User: The target is a bacterial DUF2452 domain-containing protein.

Target sequence: MAMKESKKPDAVVYDKDKQQYNAHILPYATGVGAPQITAPDVSSWKNTQVQTVNHEFKAQFNALKEQYAQMMESYDFNKRIYSSKFSFEPIIGETYFLYLDKQGSDFLSLIPPTQCRFEYLATCTIGPDKIWIKRD

Starting minibinder: SGERERERRRRRREQLAQEIRGWLRYLAEQGDPNDNAYLIFMLEKIETMVRILKRKGAPERTKREVIRDLRELKKKVGERGKRMIRRLIRILQ

The predicted pose of the binder on its target:
Amino acid sequence: MAMKESKKPDAVVYDKDKQQYNAHILPYATGVGAPQITAPDVSSWKNTQVQTVNHEFKAQFNALKEQYAQMMESYDFNKRIYSSKFSFEPIIGETYFLYLDKQGSDFLSLIPPTQCRFEYLATCTIGPDKIWIKRD
Amino acid sequence: SGERERERRRRRREQLAQEIRGWLRYLAEQGDPNDNAYLIFMLEKIETMVRILKRKGAPERTKREVIRDLRELKKKVGERGKRMIRRLIRILQ
Repeated sequence: MAMKESKKPDAVVYDKDKQQYNAHILPYATGVGAPQITAPDVSSWKNTQVQTVNHEFKAQFNALKEQYAQMMESYDFNKRIYSSKFSFEPIIGETYFLYLDKQGSDFLSLIPPTQCRFEYLATCTIGPDKIWIKRD
Repeated sequence: SGERERERRRRRREQLAQEIRGWLRYLAEQGDPNDNAYLIFMLEKIETMVRILKRKGAPERTKREVIRDLRELKKKVGERGKRMIRRLIRILQ
């Protein structure tokens, strides 16, 4: 089912515009807005508390979105590394360099970009869990 | 400690040799009797790695293995490729 079909050019995009930025710490760029509590018309105190609670839950939601984005970025990088060409067993903690080969696949090399004419993509290390960490 | 650093250097030499051999086998699998630009470009990268391997003092067994793979590739390339590979073999010998 295409979610676009239910929106004037993108009602989901319109809802995305309701996303709150915590501009100095956590940039937000997702298609899912933060959850929000609403309450019936009640005392001024209750309305003030709801605003405070909504602010806190928005902050928590946005932190989770950032964690998810970081996890997906790491996943995509690891997918790229494990799809790349290399014929050696990487050593935990050592530095390697990823290059683009337009006539073949990406490849991983011990040779730094100052000594390699292929297009440099990334510097990386592998952790004990076999997850690659981008270092640049 | 000094022992950990010597072992690290040994493993890094082995990795460098493995990277060189991986590229040589890859190129040999494809072959290139016309010495297209990609082969020449890749042999230049391999030369950089071979010179580093030589400088780091690779064991004779490692050098023999790389030379074996160089000879296999030499059979499958044109005259410019052959000249470049002969130079690589001389560096290792």

Advisor: All structures and binding effects here are computed, not measured.

User: What does F41Y do to the binder?

Advisor: Predicted affinity falls. Phe41, in the binder's second helix, rests against the target's Arg117 and Phe118, whereas tyrosine meets only Lys102. The added hydroxyl may draw the ring away from its former partners.

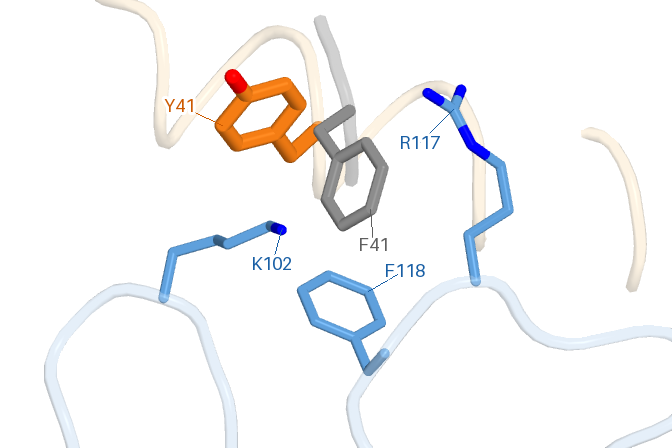
F41Y near Lys102, Arg117 and Phe118, with the old side chain gray, the new one orange and target residues blue. Here and below, any dashes link polar atoms that lie close in one sampled model; only those that persist from model to model count as bonds in the text.

User: What about E19P + F41Y + E44K?

Advisor: The predicted effect is strongly negative, and the binder cannot be placed reliably. Proline probably distorts the first helix, and it lacks Glu19's ability to hydrogen-bond to the target's Ser109 and Leu110 backbone. Lys44 puts a positive charge where glutamate paired with the target's Arg117. Their separate costs are unknown.

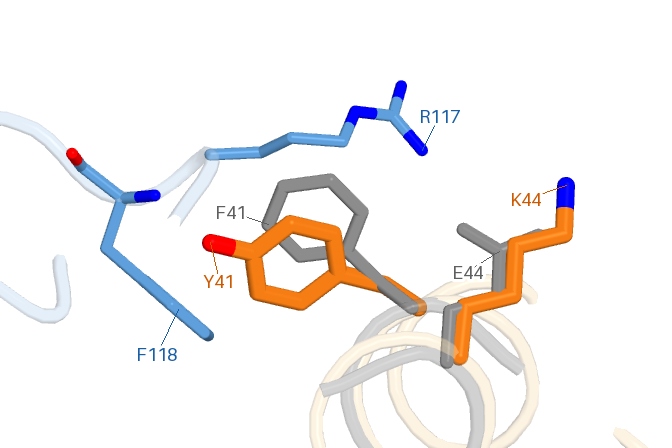
F41Y and E44K near target Arg117 and Phe118, with the mutant laid onto the earlier design's pose.

User: And R12S + G22T + Y38Q?

Advisor: Predicted affinity falls sharply, leaving the binding arrangement uncertain. Serine cannot reproduce the salt bridge from first-helix Arg12 to the target's Glu94, and glutamine replaces a tyrosine hydrogen-bonded to the target's Asp101. Threonine adds bulk at Gly22, which skims the target. Any of these could contribute.

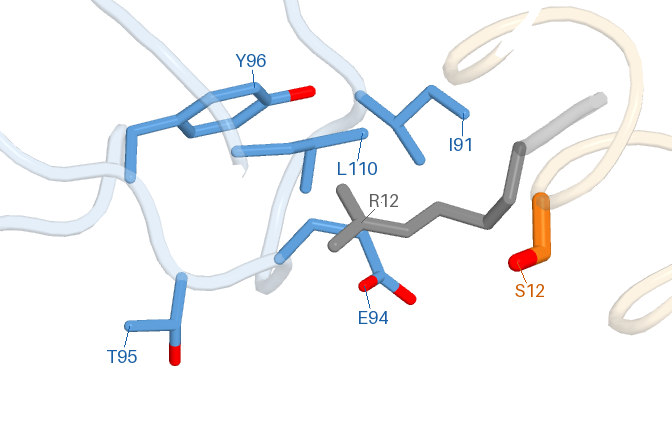
R12S beside target Glu94, Tyr96 and Leu110.

User: How does R12H + Q15S + K45A fare?

Advisor: It is predicted to be very harmful, with no dependable placement. Besides replacing Arg12, it shortens two well-connected binder residues. Gln15 nestles among the target's Phe88, Ile91, Tyr96 and Leu110, while Lys45 lies along Phe107, Cys116 and Phe118 and hydrogen-bonds to Ser109.

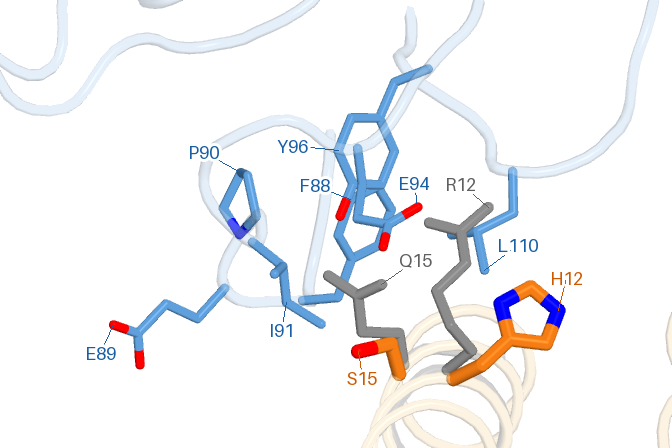
Q15S and R12H near target Phe88, Glu94 and Tyr96, with the mutant laid onto the earlier design's pose.

User: What happens with Q15R alone?

Advisor: Predicted affinity falls steeply, and the pose is again uncertain. Gln15, on the first helix, hydrogen-bonds to the target's Tyr96 and Glu89 backbone in largely hydrophobic surroundings. A neutral amide seems to suit this site, where arginine may be too long and its charge costly to bury.

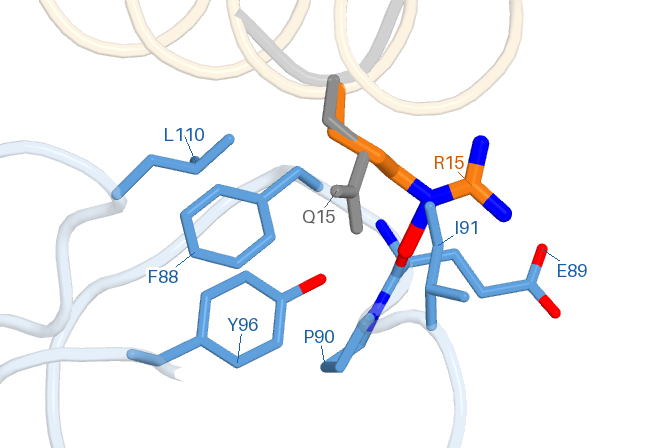
Q15R among target Phe88, Glu89, Ile91 and Tyr96.

User: And Y26Q + F41Q + T48S?

Advisor: The predicted effect is strongly negative. The binder's Gln26 only grazes the target's Lys85, which tyrosine leaned on. Gln41 touches the target's Lys102 and Phe118 but loses Arg117, and position 48 stays marginal. Removing two aromatic rings may matter, though neither mutation is isolated.

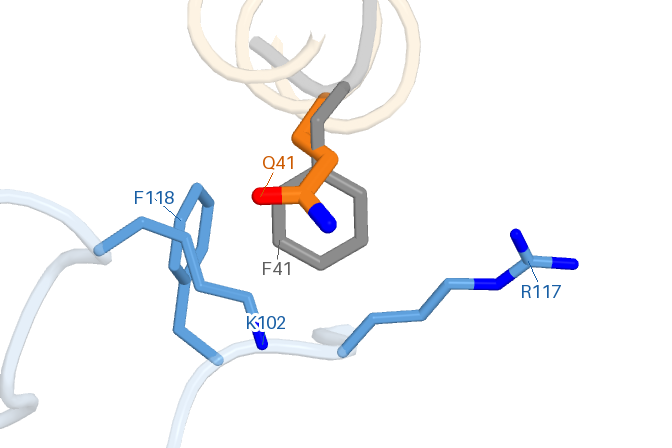
F41Q near target Lys102, Arg117 and Phe118.

User: What does F41D do?

Advisor: Predicted affinity rises, making this the running best. Asp41 gives up contact with the target's Arg117, but keeps Phe118 and forms a salt bridge with Lys102. Tyrosine and glutamine also reached that lysine, but lacked the negative charge that probably helps here.

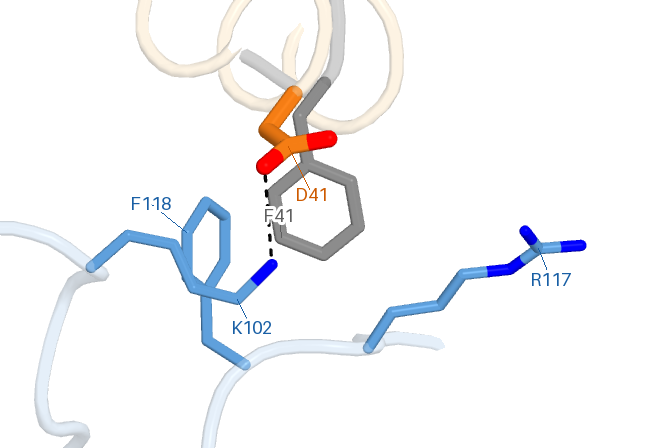
F41D near target Lys102, Arg117 and Phe118.

User: With Asp41 in place, what about K45E?

Advisor: It is predicted to be harmless but no help, so it is not kept. Glu45, on the second helix, retains the target's Cys116 and Phe118, loses Phe107, and trades the Ser109 hydrogen bond for one to Arg117's backbone. The binder's Glu44 also settles against Arg117. Gains and losses appear to cancel.

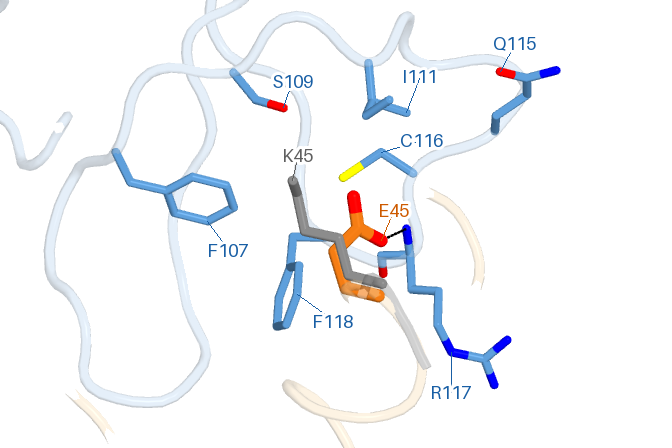
K45E near target Phe107, Ser109, Arg117 and Phe118.

User: How about E19Y?

Advisor: Predicted affinity falls far below the running best, and no reliable pose emerges. The binder's Glu19 lies against the target's Phe88 and hydrogen-bonds to both Ser109 and the Leu110 backbone. A bulky phenol probably cannot reproduce the carboxylate's paired bonds.

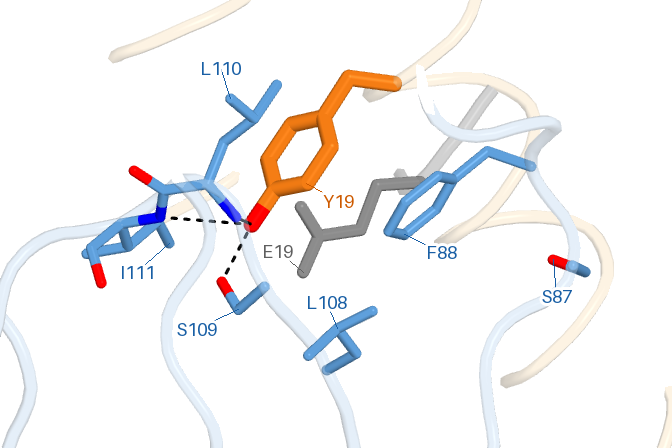
E19Y beside target Phe88, Ser109 and Leu110.

User: And E44I?

Advisor: The predicted effect is neutral, and the mutation is dropped. In the running best, Glu44 only brushes the target's Arg117, so there seems little to lose. Isoleucine leans against that arginine without evident benefit.

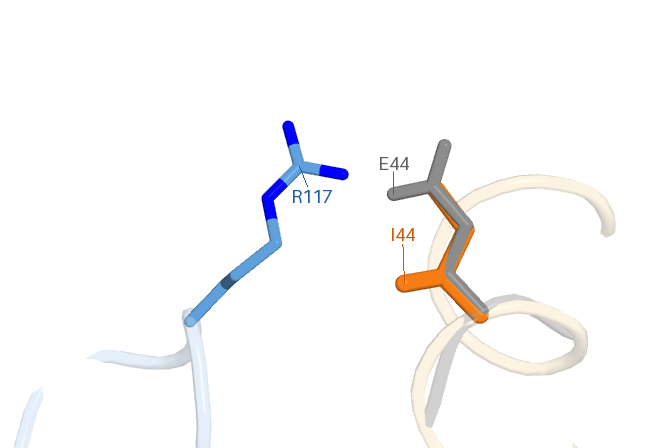
E44I beside target Arg117.

User: Does K56M change anything?

Advisor: Predicted affinity holds about steady, so Lys56 stays. Neither lysine nor methionine at this second-helix position makes lasting contact with the target.

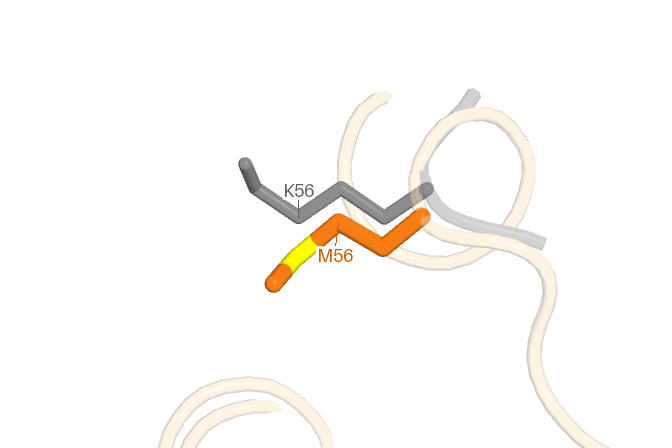
K56M, with no target residue close enough to be drawn.

User: What about R11W + E19D + E44Q?

Advisor: This mutant is predicted to be very harmful. Trp11 touches the target's Ile91 as arginine did, and Gln44 loses an already faint contact. Asp19 keeps Phe88 but neither hydrogen bond, suggesting it is too short. The binder's Arg12 and Gln15 also leave the target's Leu110, while its Leu16 moves in. Position 19 is a plausible culprit, but is not isolated.

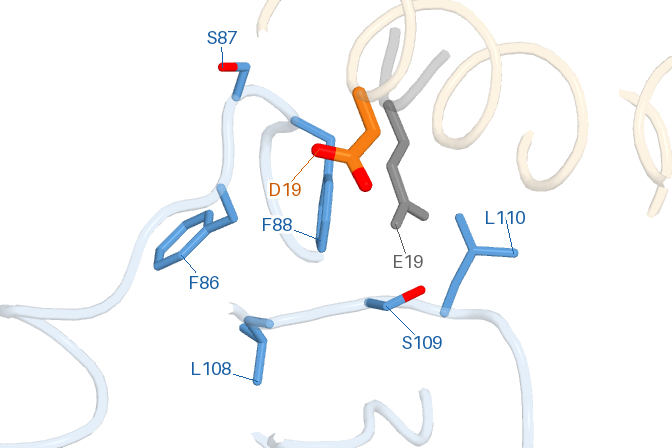
E19D near target Phe88, Ser109 and Leu110.

User: And Y26F?

Advisor: Predicted affinity is essentially unchanged, and Tyr26 stays. Either ring at this first-helix position lies against the target's Lys85, so the hydroxyl seems dispensable in this design.

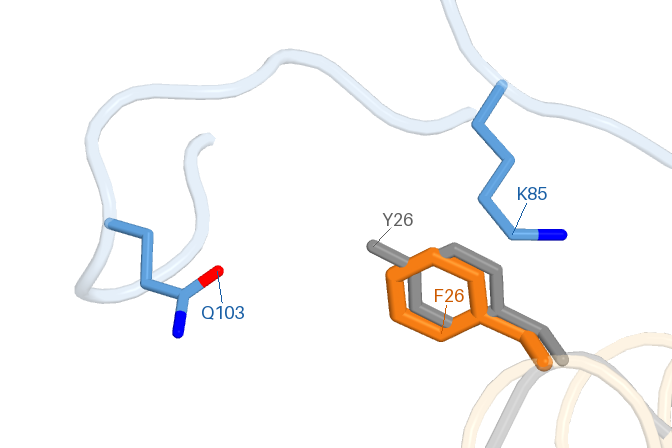
Y26F near target Lys85 and Gln103.

User: How does L16A + E19R + G22L fare?

Advisor: The predicted effect is strongly negative, and the binder's placement becomes doubtful. Its Leu16 and Gly22 made only glancing contacts, though leucine at 22 could crowd the target. Arg19 replaces a hydrogen-bond acceptor with a long, positive donor, which probably suits the target's Leu110 backbone poorly.

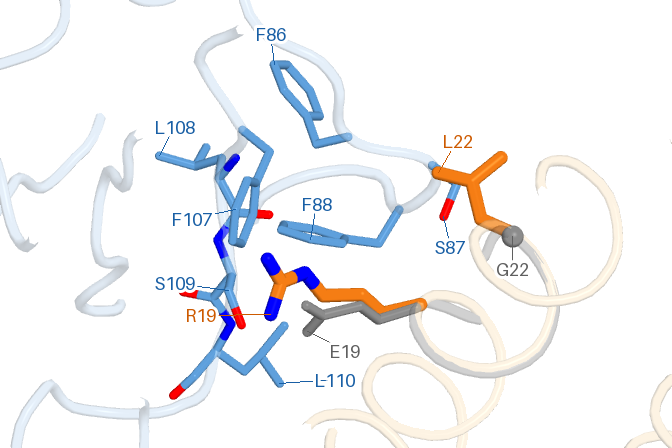
E19R and G22L near target Phe88, Ser109 and Leu110, with the mutant laid onto the earlier design's pose.

User: What about R8L + E19Y + K45S?

Advisor: Predicted affinity falls a long way. Leu8 loses arginine's salt bridge to the target's Glu94, and Ser45 scarcely reaches Phe118. Tyr19 does find a place this time, hydrogen-bonding to the target's Ser109 but not the Leu110 backbone. The binder's Arg12 also loses its snug contact with Glu94 and Leu110. A few new contacts elsewhere apparently fail to compensate.

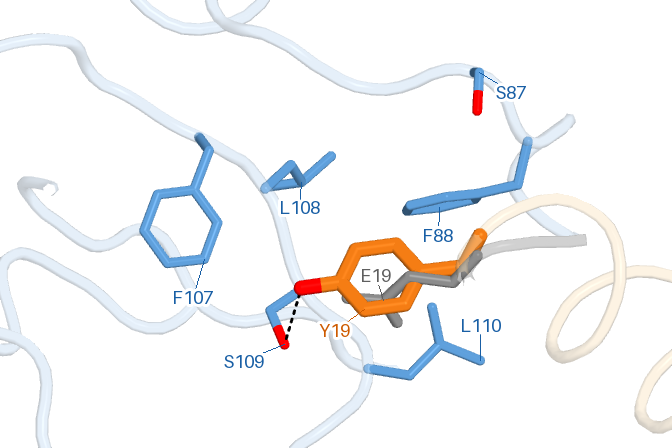
E19Y near target Phe88, Ser109 and Leu110.

User: And R12M + W23T + I52N?

Advisor: It is predicted to be harmful. Met12 still touches the target's Glu94, but loses the salt bridge, the Leu110 contact and a hydrogen bond to Tyr96. Thr23 cannot span the target's Lys85 and Phe107 as tryptophan did. Asn52, on the second helix, gains a hydrogen bond to the target's Gln115, but the first-helix losses seem to outweigh it.

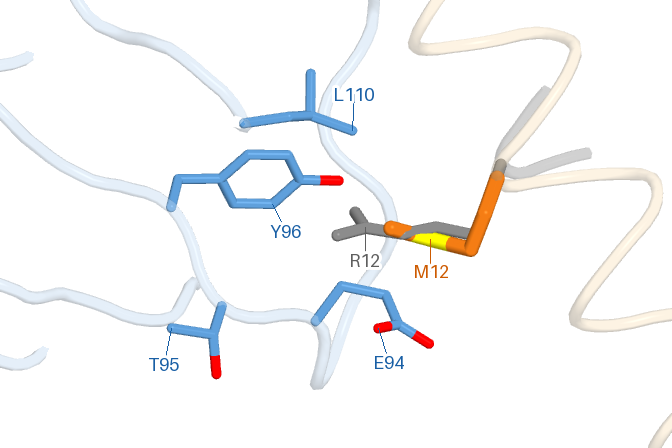
R12M beside target Glu94, Tyr96 and Leu110.

User: What does Q18L + D41F + K45E do?

Advisor: Predicted affinity rises, and this becomes the running best. Leu18 keeps a hydrophobic contact with the target's Phe88, though that position's backbone hydrogen bond to Ser87 disappears. The restored Phe41 trades a salt bridge for broad contact with the target's Lys102, Arg117 and Phe118. Glu45 now forms a salt bridge with Arg117 as well as bonding to its backbone. The binder's Tyr26 leaves Lys85 and, along with Gln30, hydrogen-bonds to the target's Gln103.

K45E alone was neutral and Asp41 earlier beat Phe41, so the mutations may depend on one another, or Leu18 may supply the gain. None can take sole credit.

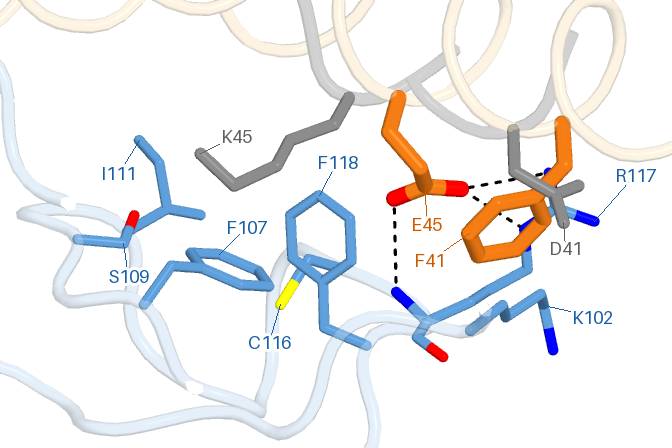
K45E and D41F near target Lys102, Arg117 and Phe118.

User: Which design is best overall, and what does this target want?

Advisor: That mutant is the best. It differs from the start only by Q18L + K45E, and has a confidently modelled interface and far higher predicted affinity.

Final sequence: SGERERERRRRRREQLALEIRGWLRYLAEQGDPNDNAYLIFMLEEIETMVRILKRKGAPERTKREVIRDLRELKKKVGERGKRMIRRLIRILQ

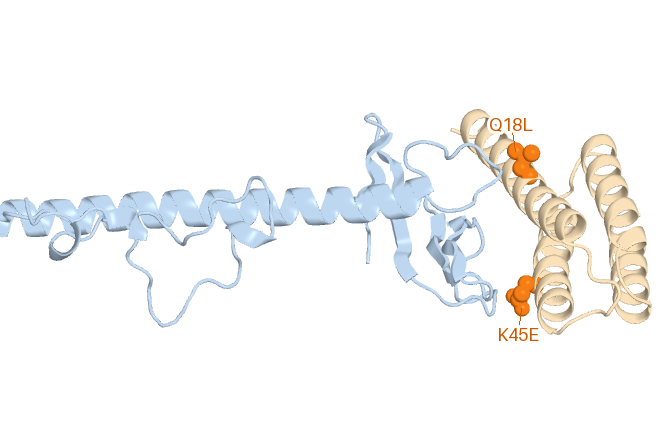
The final complex, with the target pale blue, the binder pale orange and side chains that differ from the start as orange spheres.

On the binder's first helix, the predictions favor Gln15 and Glu19, whose hydrogen bonds reach the target's Glu89, Tyr96, Ser109 and Leu110. Every mutant altering either fares far worse, though only Q15R and E19Y appear alone. They also favor Arg8 and Arg12 facing the target's Glu94, a large aromatic at 23 over Phe107, and leucine at 18 beside Phe88, all on evidence from combined mutations.

On the second helix, the predictions favor side chains that complement the target's Lys102, Arg117 and Phe118: aspartate at 41, or phenylalanine there together with Glu45 and Leu18. Tyr38 holds on to the target's Asp101, while Met42 and Met49 add hydrophobic contact with Phe118. Binder positions 26, 44 and 56 tolerate the single mutations tried.

The predictions argue against arginine at 15, tyrosine at 19 or 41 and, less directly, shortening the side chains at 12, 15, 19, 23 or 45.